Biochemist: How does a binder grip a surface where greasy side chains, which favor burial, lie among polar groups that need partners once water is displaced? That is the problem on our target, a RelE/ParE family toxin of a type II toxin-antitoxin system from Actinomycetes.

The target sequence is: MTPKKGLVARPLKSSEFAIEHVTSQAVTGWRDIVATQKSSAADAWNRLTKAPNQSDPKCHQLKGQLATIVRDGVEHDQWQYELSGGARIWFYIEGGTVKIVHVFTRHPNQTK

The starting nanobody is: EVQLVESGGGLVQAGGSLRLSCVASGIITSSRLMAWYRQPPGNERDWVATISRGHTFYADSVKGRFTVSRDNAKNTLYLQMNSLEPEDTATYYCWDLATDIWGQGTLVTVSS

Predicted starting complex, target first:
Amino acid sequence: MTPKKGLVARPLKSSEFAIEHVTSQAVTGWRDIVATQKSSAADAWNRLTKAPNQSDPKCHQLKGQLATIVRDGVEHDQWQYELSGGARIWFYIEGGTVKIVHVFTRHPNQTK
Amino acid sequence: EVQLVESGGGLVQAGGSLRLSCVASGIITSSRLMAWYRQPPGNERDWVATISRGHTFYADSVKGRFTVSRDNAKNTLYLQMNSLEPEDTATYYCWDLATDIWGQGTLVTVSS
């Protein structure tokens, strides 16, 4: 019964997007945000699972030459989500999944 | 395959300058997103600067002091570091988003 105790993960609705880290930087950056900005991370997760492709001040496709990103020879629309603490997530959407490619975290030394 | 090799690290006095290089041993185009990260002793790897096409982005802690640039003819990414302070002491890594490859790092030590 040891694996039966623990935190209960939030399930996704069939209409919601999965989230996947597709670079080693994204894995580390996401873990840092979850550890240091729990409420903002939860807001980001809820937004990215529900409506990652709806533009507003916090979540939008990047502009100009940043509007696309190439991975494995495939060009994708590049989006940004801005967290309340100034951290930023760059991602693209593929096959019902949000693919996180780069996480800009806030370093504690920035508050000197 | 891409391999990244950083160089130019060393010991420098506070207020000094240093230029880091990251030489790629594969095909690197001007359109690729590449970044510098640093890992201070005993700490996590922190974002420093990103270059994507001609656009550059900086962490608040280095903005105005550090400049990222790229020489496509030499397949080399640079980080010019001015007005160095002891808190800039770290191992500096370059990273290529498209391949998710990191260099081995180059140590920068800033003495007071």

Structural biologist: All structures and outcomes here are computed, not measured. Numbering runs sequentially along each chain, without an antibody scheme. Each trial edits the binder, starting from the best design so far.

Biochemist: What does p.Leu33Val + p.Gly54Ile do?

Structural biologist: Leu33 in CDR1 rests on target Trp90, and Gly54 in CDR2 grazes target Gln65. The variant ranks lower, with no reliable binding geometry. A shorter side chain at 33 or lost flexibility at 54 could be responsible.

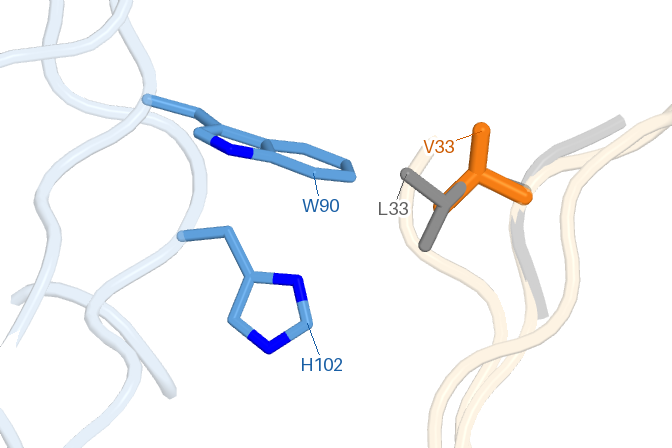
The p.Leu33Val edit, with the old side chain gray, the new one orange, and target Trp90 and His102 blue. In every panel, a dashed line is a polar contact in that particular model; the text counts only contacts that most of the models share.

Biochemist: And p.Leu33Trp + p.Phe57Tyr?

Structural biologist: Both original residues touch target Trp90, and Phe57 in CDR2 also meets target Leu66. This pair underperforms in silico. Its placement is uncertain, so crowding by the larger side chains is only a guess.

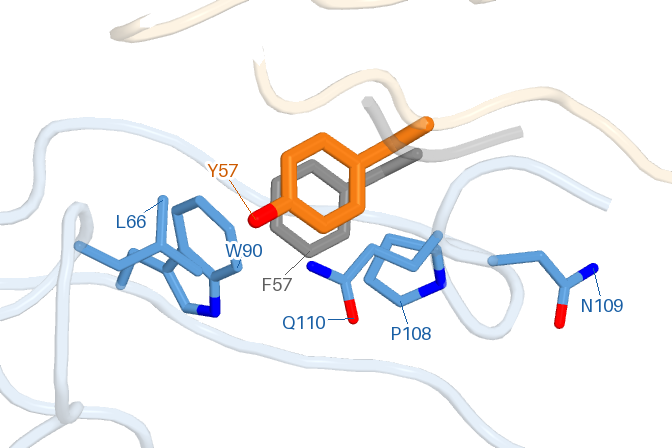
The p.Phe57Tyr edit beside target Leu66 and Trp90.

Biochemist: What about p.Leu97Glu in CDR3?

Structural biologist: Leu97 lies against target Ile69, Arg71 and Val101, and its backbone hydrogen-bonds to that arginine. The variant is expected to be a weaker binder. No dependable arrangement emerges, but burying a carboxylate beside hydrophobic residues may cost more than the arginine repays.

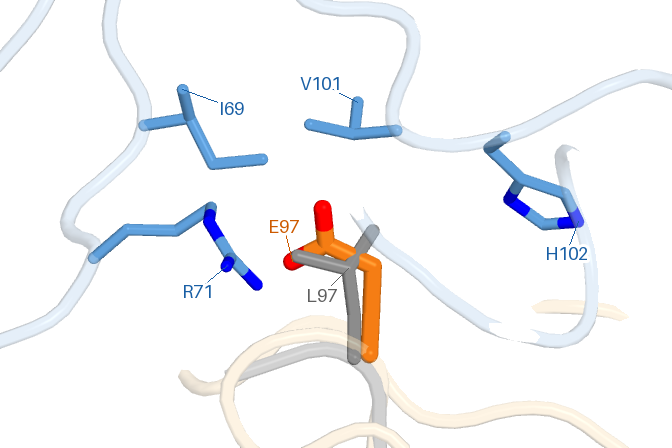
The p.Leu97Glu variant overlaid on the earlier pose, near target Ile69, Arg71 and Val101.

Biochemist: How does p.Thr50Lys + p.Arg53Asn fare?

Structural biologist: In CDR2, Thr50 touches target His102, while Arg53 leans on target Gln65 and hydrogen-bonds to its backbone. The edits are predicted to destabilize the complex. The new contacts are unclear; lysine may be too long, or asparagine too short.

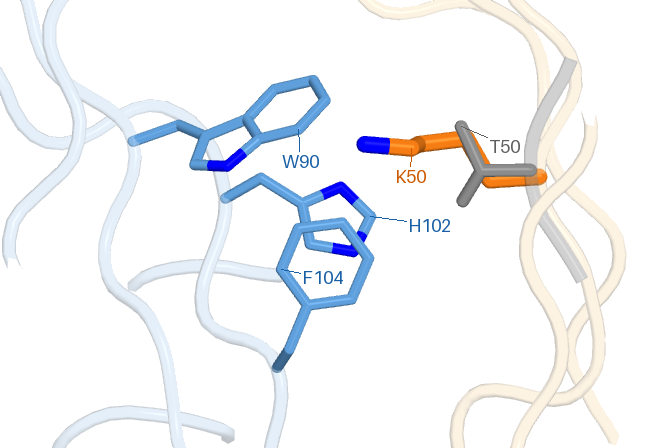
The p.Thr50Lys edit with target Trp90, His102 and Phe104.

Biochemist: And p.Leu33Phe + p.Asp100Thr?

Structural biologist: Leu33 meets target Trp90. Asp100 in CDR3 sits against target Thr23 and Ser24, hydrogen-bonding to the serine's side chain and backbone. The variant ranks lower and cannot be placed confidently. Losing the carboxylate might matter, as might the added ring.

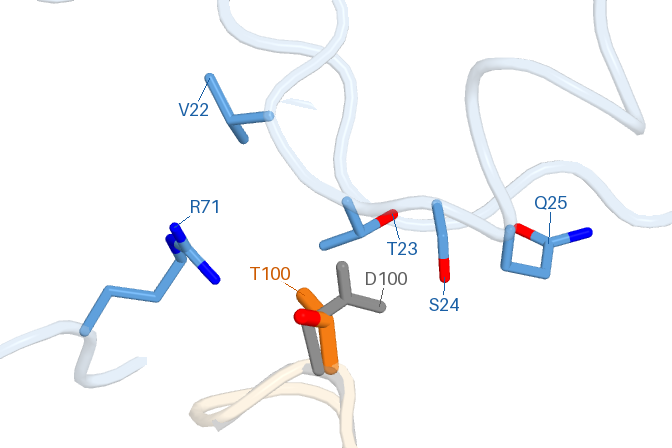
The p.Asp100Thr edit overlaid on the earlier pose, near target Thr23 and Ser24.

Biochemist: What comes of p.Phe57Tyr + p.Ala59Gly?

Structural biologist: Phe57 covers target Leu66 and Trp90, whereas Ala59 has no consistent partner. The pair underperforms in silico, without a settled pose. A buried hydroxyl or a looser CDR2 backbone could explain it.

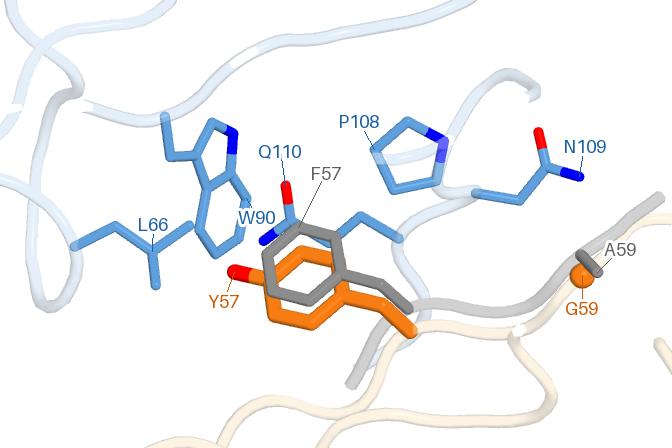
The p.Phe57Tyr + p.Ala59Gly edits with target Leu66, Trp90 and Pro108.

Biochemist: And p.Ala59Ile + p.Asp100Thr?

Structural biologist: Ala59 makes no lasting contact, while Asp100 bonds to target Ser24. A weaker binder is expected, and its geometry is unresolved. Both trials containing Thr100 lose ground, which casts suspicion on it, though neither isolates it.

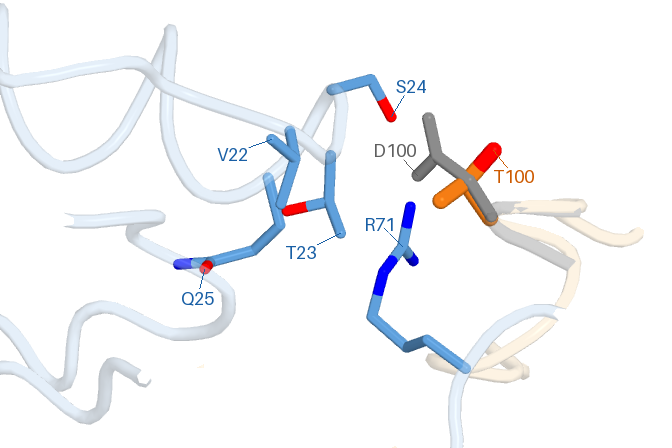
The p.Asp100Thr edit superimposed on the earlier pose, beside target Thr23, Ser24 and Gln25.

Biochemist: What about p.Ser52His + p.Tyr58Asn?

Structural biologist: In CDR2, Ser52 only brushes target Leu66, and Tyr58 has no stable partner. The modelled interface improves greatly, making this the best design so far. His52 nestles against target Leu66 and Ile69 and hydrogen-bonds to the backbone of target Thr68. Asn58 pairs backbone to backbone with target Asn109 and touches target Thr111. Elsewhere, binder Glu44 gains a salt bridge to target Arg31, although binder Tyr37 loses its bond to target His102. Histidine plausibly suits this mixed surface by offering both a ring and polar nitrogens, but the edits cannot be credited separately.

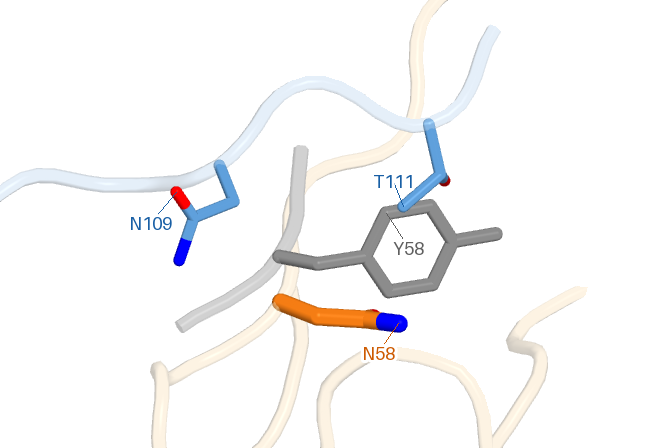
The p.Tyr58Asn edit beside target Asn109 and Thr111.

Biochemist: With both carried forward, what does p.Asn58Ser + p.Trp95Ser do?

Structural biologist: Asn58 engages target Asn109 and Thr111; Trp95 in CDR3 spans target Thr23, Gln25 and His102. The variant ranks far lower. Ser58 keeps the backbone bonds but loses the packing on target Thr111, and Ser95 has no steady contact. Removing the indole probably leaves a gap, though both edits may contribute.

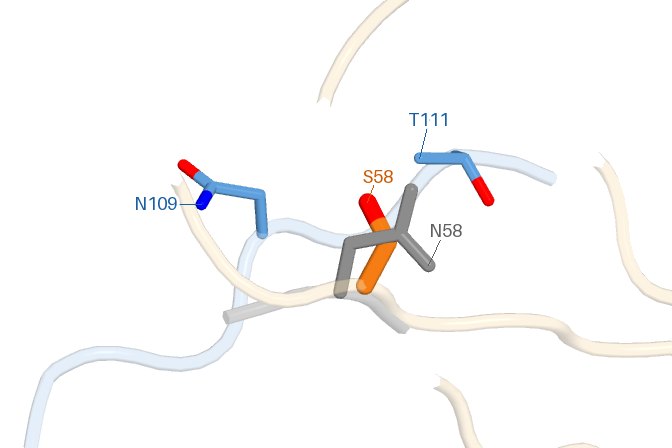
The p.Asn58Ser edit beside target Asn109 and Thr111.

Biochemist: And p.Phe57Leu + p.Asp100Tyr?

Structural biologist: Phe57 now reaches target Pro108, Asn109 and Gln110 as well as Leu66 and Trp90, while Asp100 holds target Ser24. The pair is predicted to destabilize the complex severely. Without a trustworthy pose, I can only suspect lost aromatic packing and lost hydrogen bonds.

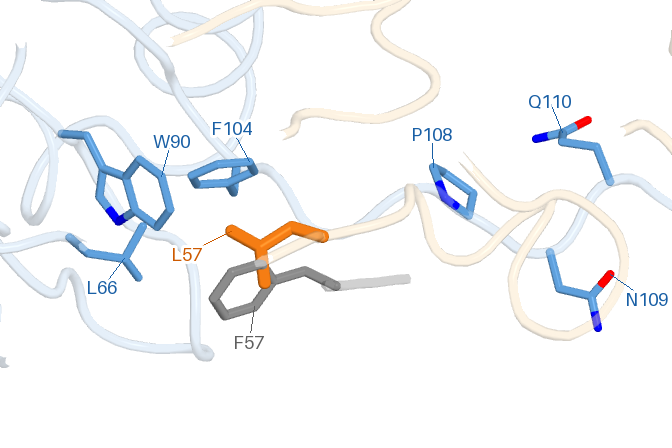
The p.Phe57Leu edit among target Leu66, Trp90 and Pro108.

Biochemist: How about p.Thr56Gln + p.Asp100Asn?

Structural biologist: Thr56 in CDR2 hydrogen-bonds to target Thr111 and Lys112, and Asp100 to target Ser24. The modelled interface deteriorates sharply. Gln56 still bonds to target Thr111 but loses the backbone pairing, and Asn100 disengages. Since asparagine resembles aspartate in shape, charge or hydrogen-bond acceptance may matter at 100, though the other edit confounds this.

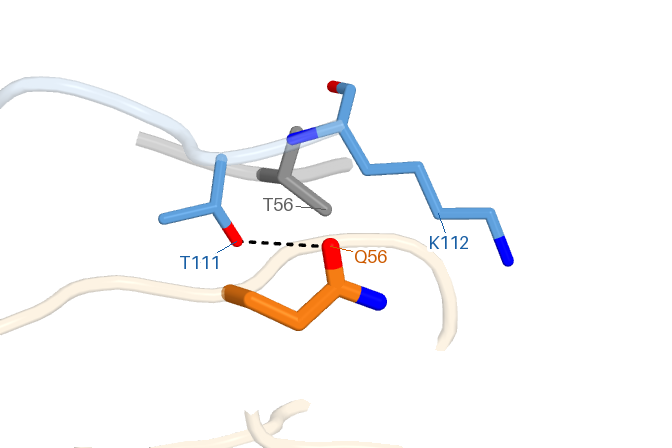
The p.Thr56Gln edit beside target Thr111 and Lys112.

Biochemist: And p.Phe57Asn + p.Trp95His?

Structural biologist: Phe57 covers the patch around target Trp90, and Trp95 lies across target Thr23, Gln25 and His102. The variant is expected to be a much weaker binder. Its contacts cannot be assigned, but smaller, more polar side chains presumably fill these spaces poorly.

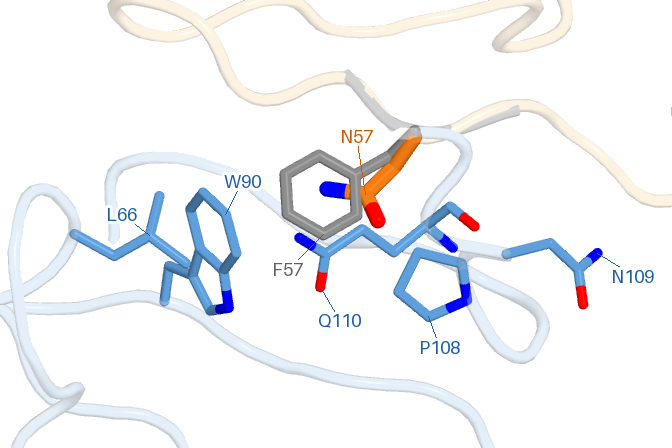
The p.Phe57Asn edit overlaid on the earlier pose, near target Leu66, Trp90 and Pro108.

Biochemist: What does p.Asn58Lys do alone?

Structural biologist: Asn58 bonds through its backbone to target Asn109 and rests on target Thr111. Lysine ranks lower. The backbone bonds survive, but that packing goes, as does binder Thr56's bond to target Lys112. Serine also loses the packing, suggesting that asparagine fits here particularly well.

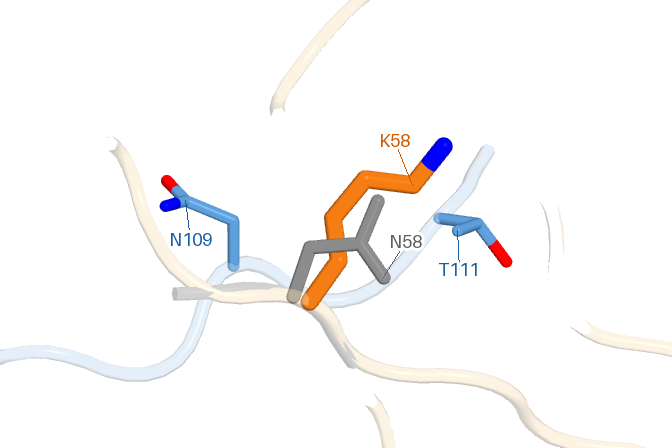
The p.Asn58Lys edit beside target Asn109 and Thr111.

Biochemist: And p.His55Tyr + p.Thr56Ile?

Structural biologist: His55 in CDR2 touches target Leu66 and hydrogen-bonds to target Gln110; Thr56 bonds to target Thr111 and Lys112. The pair outperforms the best design so far in silico and replaces it. Tyr55 lies against target Gln65, Leu66 and Gln110. Ile56 pairs its backbone with target Thr111 and Lys112 and packs against that lysine. The broader ring may cover more surface, while isoleucine, beta-branched like threonine and unlike glutamine, may favor an extended strand. Either could drive the gain.

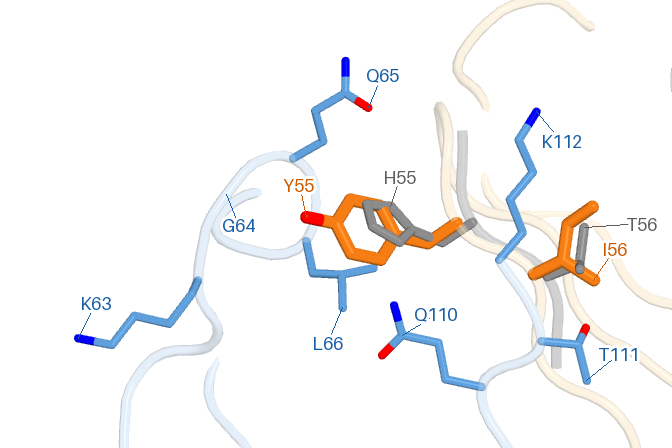
The p.His55Tyr + p.Thr56Ile edits with target Gln65, Leu66, Gln110, Thr111 and Lys112.

Biochemist: From there, what about p.Ala98Ser?

Structural biologist: Ala98 in CDR3 skims target Val70 and Arg71. The ranking is essentially unchanged, so alanine stays. Ser98 adds a hydrogen bond to the backbone of target Val70, which perhaps only repays the cost of shedding water.

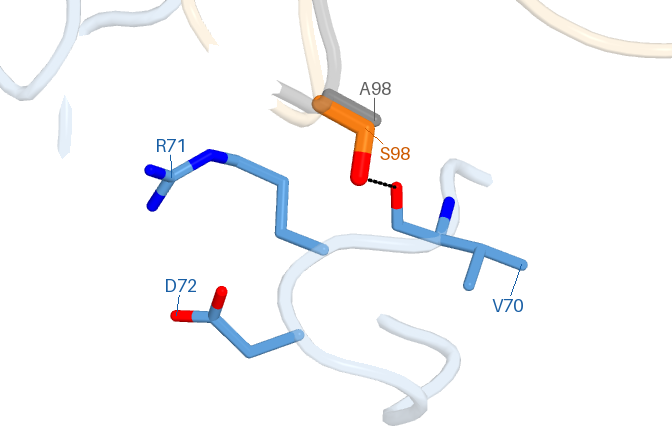
The p.Ala98Ser edit near target Val70, Arg71 and Asp72.

Biochemist: And p.Tyr55Leu + p.Phe57Tyr?

Structural biologist: Both original rings touch target Leu66 and Gln110, among other neighbors. The variant underperforms badly in silico. Leu55 loses target Gln110, Tyr57 keeps phenylalanine's partners, and binder Ile56 loses its backbone pairing with target Lys112. CDR2 may sit less snugly. Every trial with Tyr57 ranks lower, but always alongside another edit.

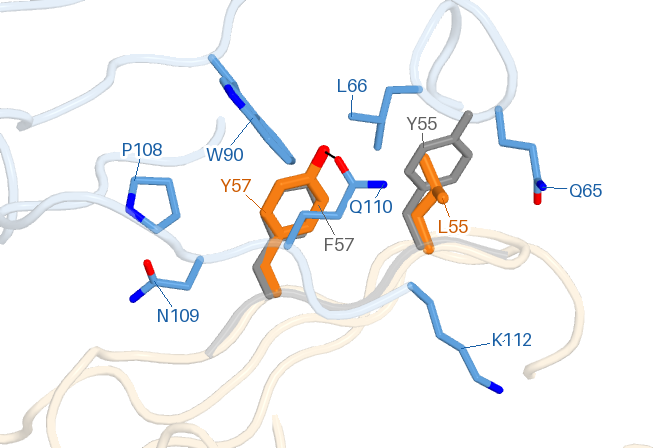
The p.Tyr55Leu + p.Phe57Tyr edits with target Gln65, Leu66, Trp90 and Gln110.

Biochemist: What happens with p.Asp100Ser?

Structural biologist: Asp100 still sits against target Thr23 and bonds to target Ser24. This single edit is predicted to destabilize the complex greatly. Ser100 bonds to target Arg71 instead, and binder Leu33 loses target Ile69, Trp90 and His102. Such widespread changes suggest that the aspartate helps orient the whole nanobody.

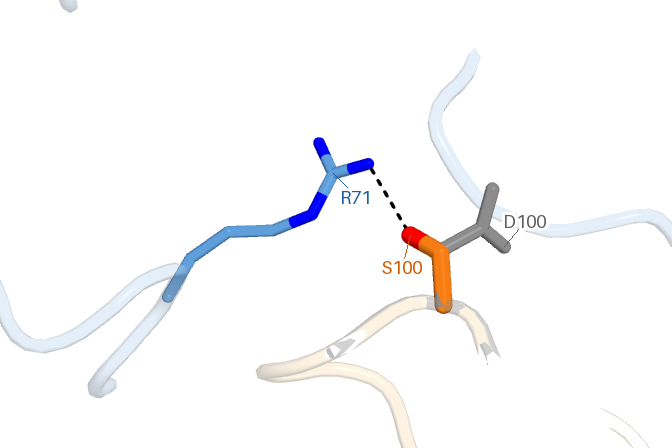
The p.Asp100Ser edit near target Arg71, with the old binder overlaid on the new pose.

Biochemist: And p.Phe57Ala?

Structural biologist: Phe57 bridges target Leu66, Trp90 and Pro108 through Gln110. The modelled interface deteriorates. Ala57 reaches only target Pro108, and although binder Tyr55 now touches target Trp90, it apparently cannot replace the missing ring.

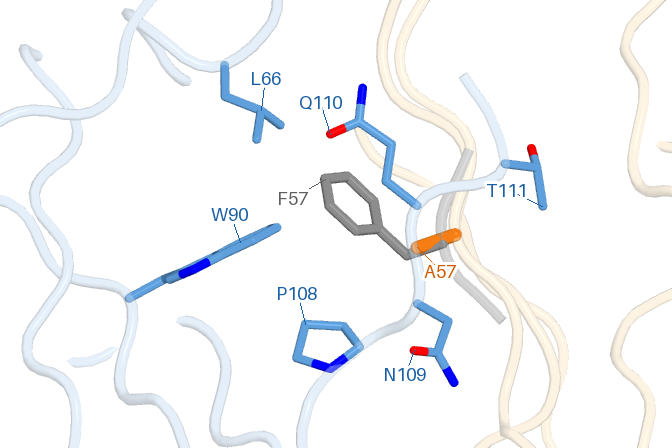
The p.Phe57Ala edit among target Leu66, Trp90 and Pro108.

Biochemist: What about p.Leu97Ala?

Structural biologist: Leu97 now contacts target Thr23, Ile69, Arg71, Val101 and His102. Alanine ranks higher and is kept. That packing disappears, but the backbones of binder Ala97 and Ala98 hydrogen-bond to target Arg71. Binder Thr50 gains packing on target His102, while binder Arg53 loses its bond to the backbone of target Thr68. A small side chain may let CDR3 settle against the arginine without the burial cost of glutamate.

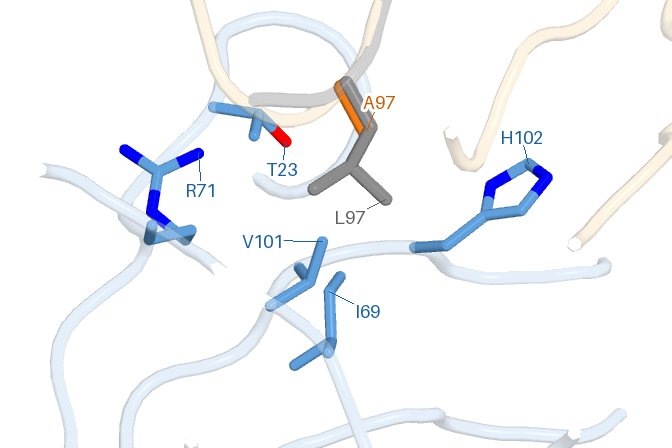
The p.Leu97Ala edit with target Ile69, Arg71, Val101 and His102.

Biochemist: Which design is best overall?

Structural biologist: The one carrying p.Ser52His + p.His55Tyr + p.Thr56Ile + p.Tyr58Asn + p.Leu97Ala. It ranks far higher than the start, and its interface is confidently predicted.

Its sequence is: EVQLVESGGGLVQAGGSLRLSCVASGIITSSRLMAWYRQPPGNERDWVATIHRGYIFNADSVKGRFTVSRDNAKNTLYLQMNSLEPEDTATYYCWDAATDIWGQGTLVTVSS

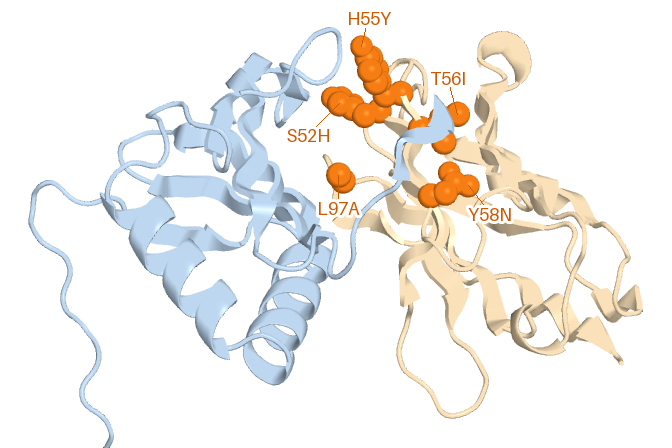
The final complex, with the target pale blue, the binder pale orange, and side chains that differ from the start as orange spheres.

Biochemist: So what does this target want from a binder?

Structural biologist: The predictions favor a CDR2 that lays rings around target Leu66 and pairs its backbone with the target's end, Asn109 through Lys112. Binder His52, Tyr55 and Phe57 supply the rings, while beta-branched Ile56 and compact, polar Asn58 make the pairing. The gains there come from paired edits, so individual credit is uncertain.

In CDR3, they favor Asp100 facing target Ser24, a small uncharged residue at 97 with backbone available to target Arg71, and probably the large ring of Trp95. Binder Leu33 is worth keeping against target Trp90, though it is never edited alone. Framework Tyr37, Trp47 and Trp102 add contacts, but no trial varies them.

The predictions disfavor serine at binder position 100, glutamate at 97, lysine at 58 and removal of the ring at 57.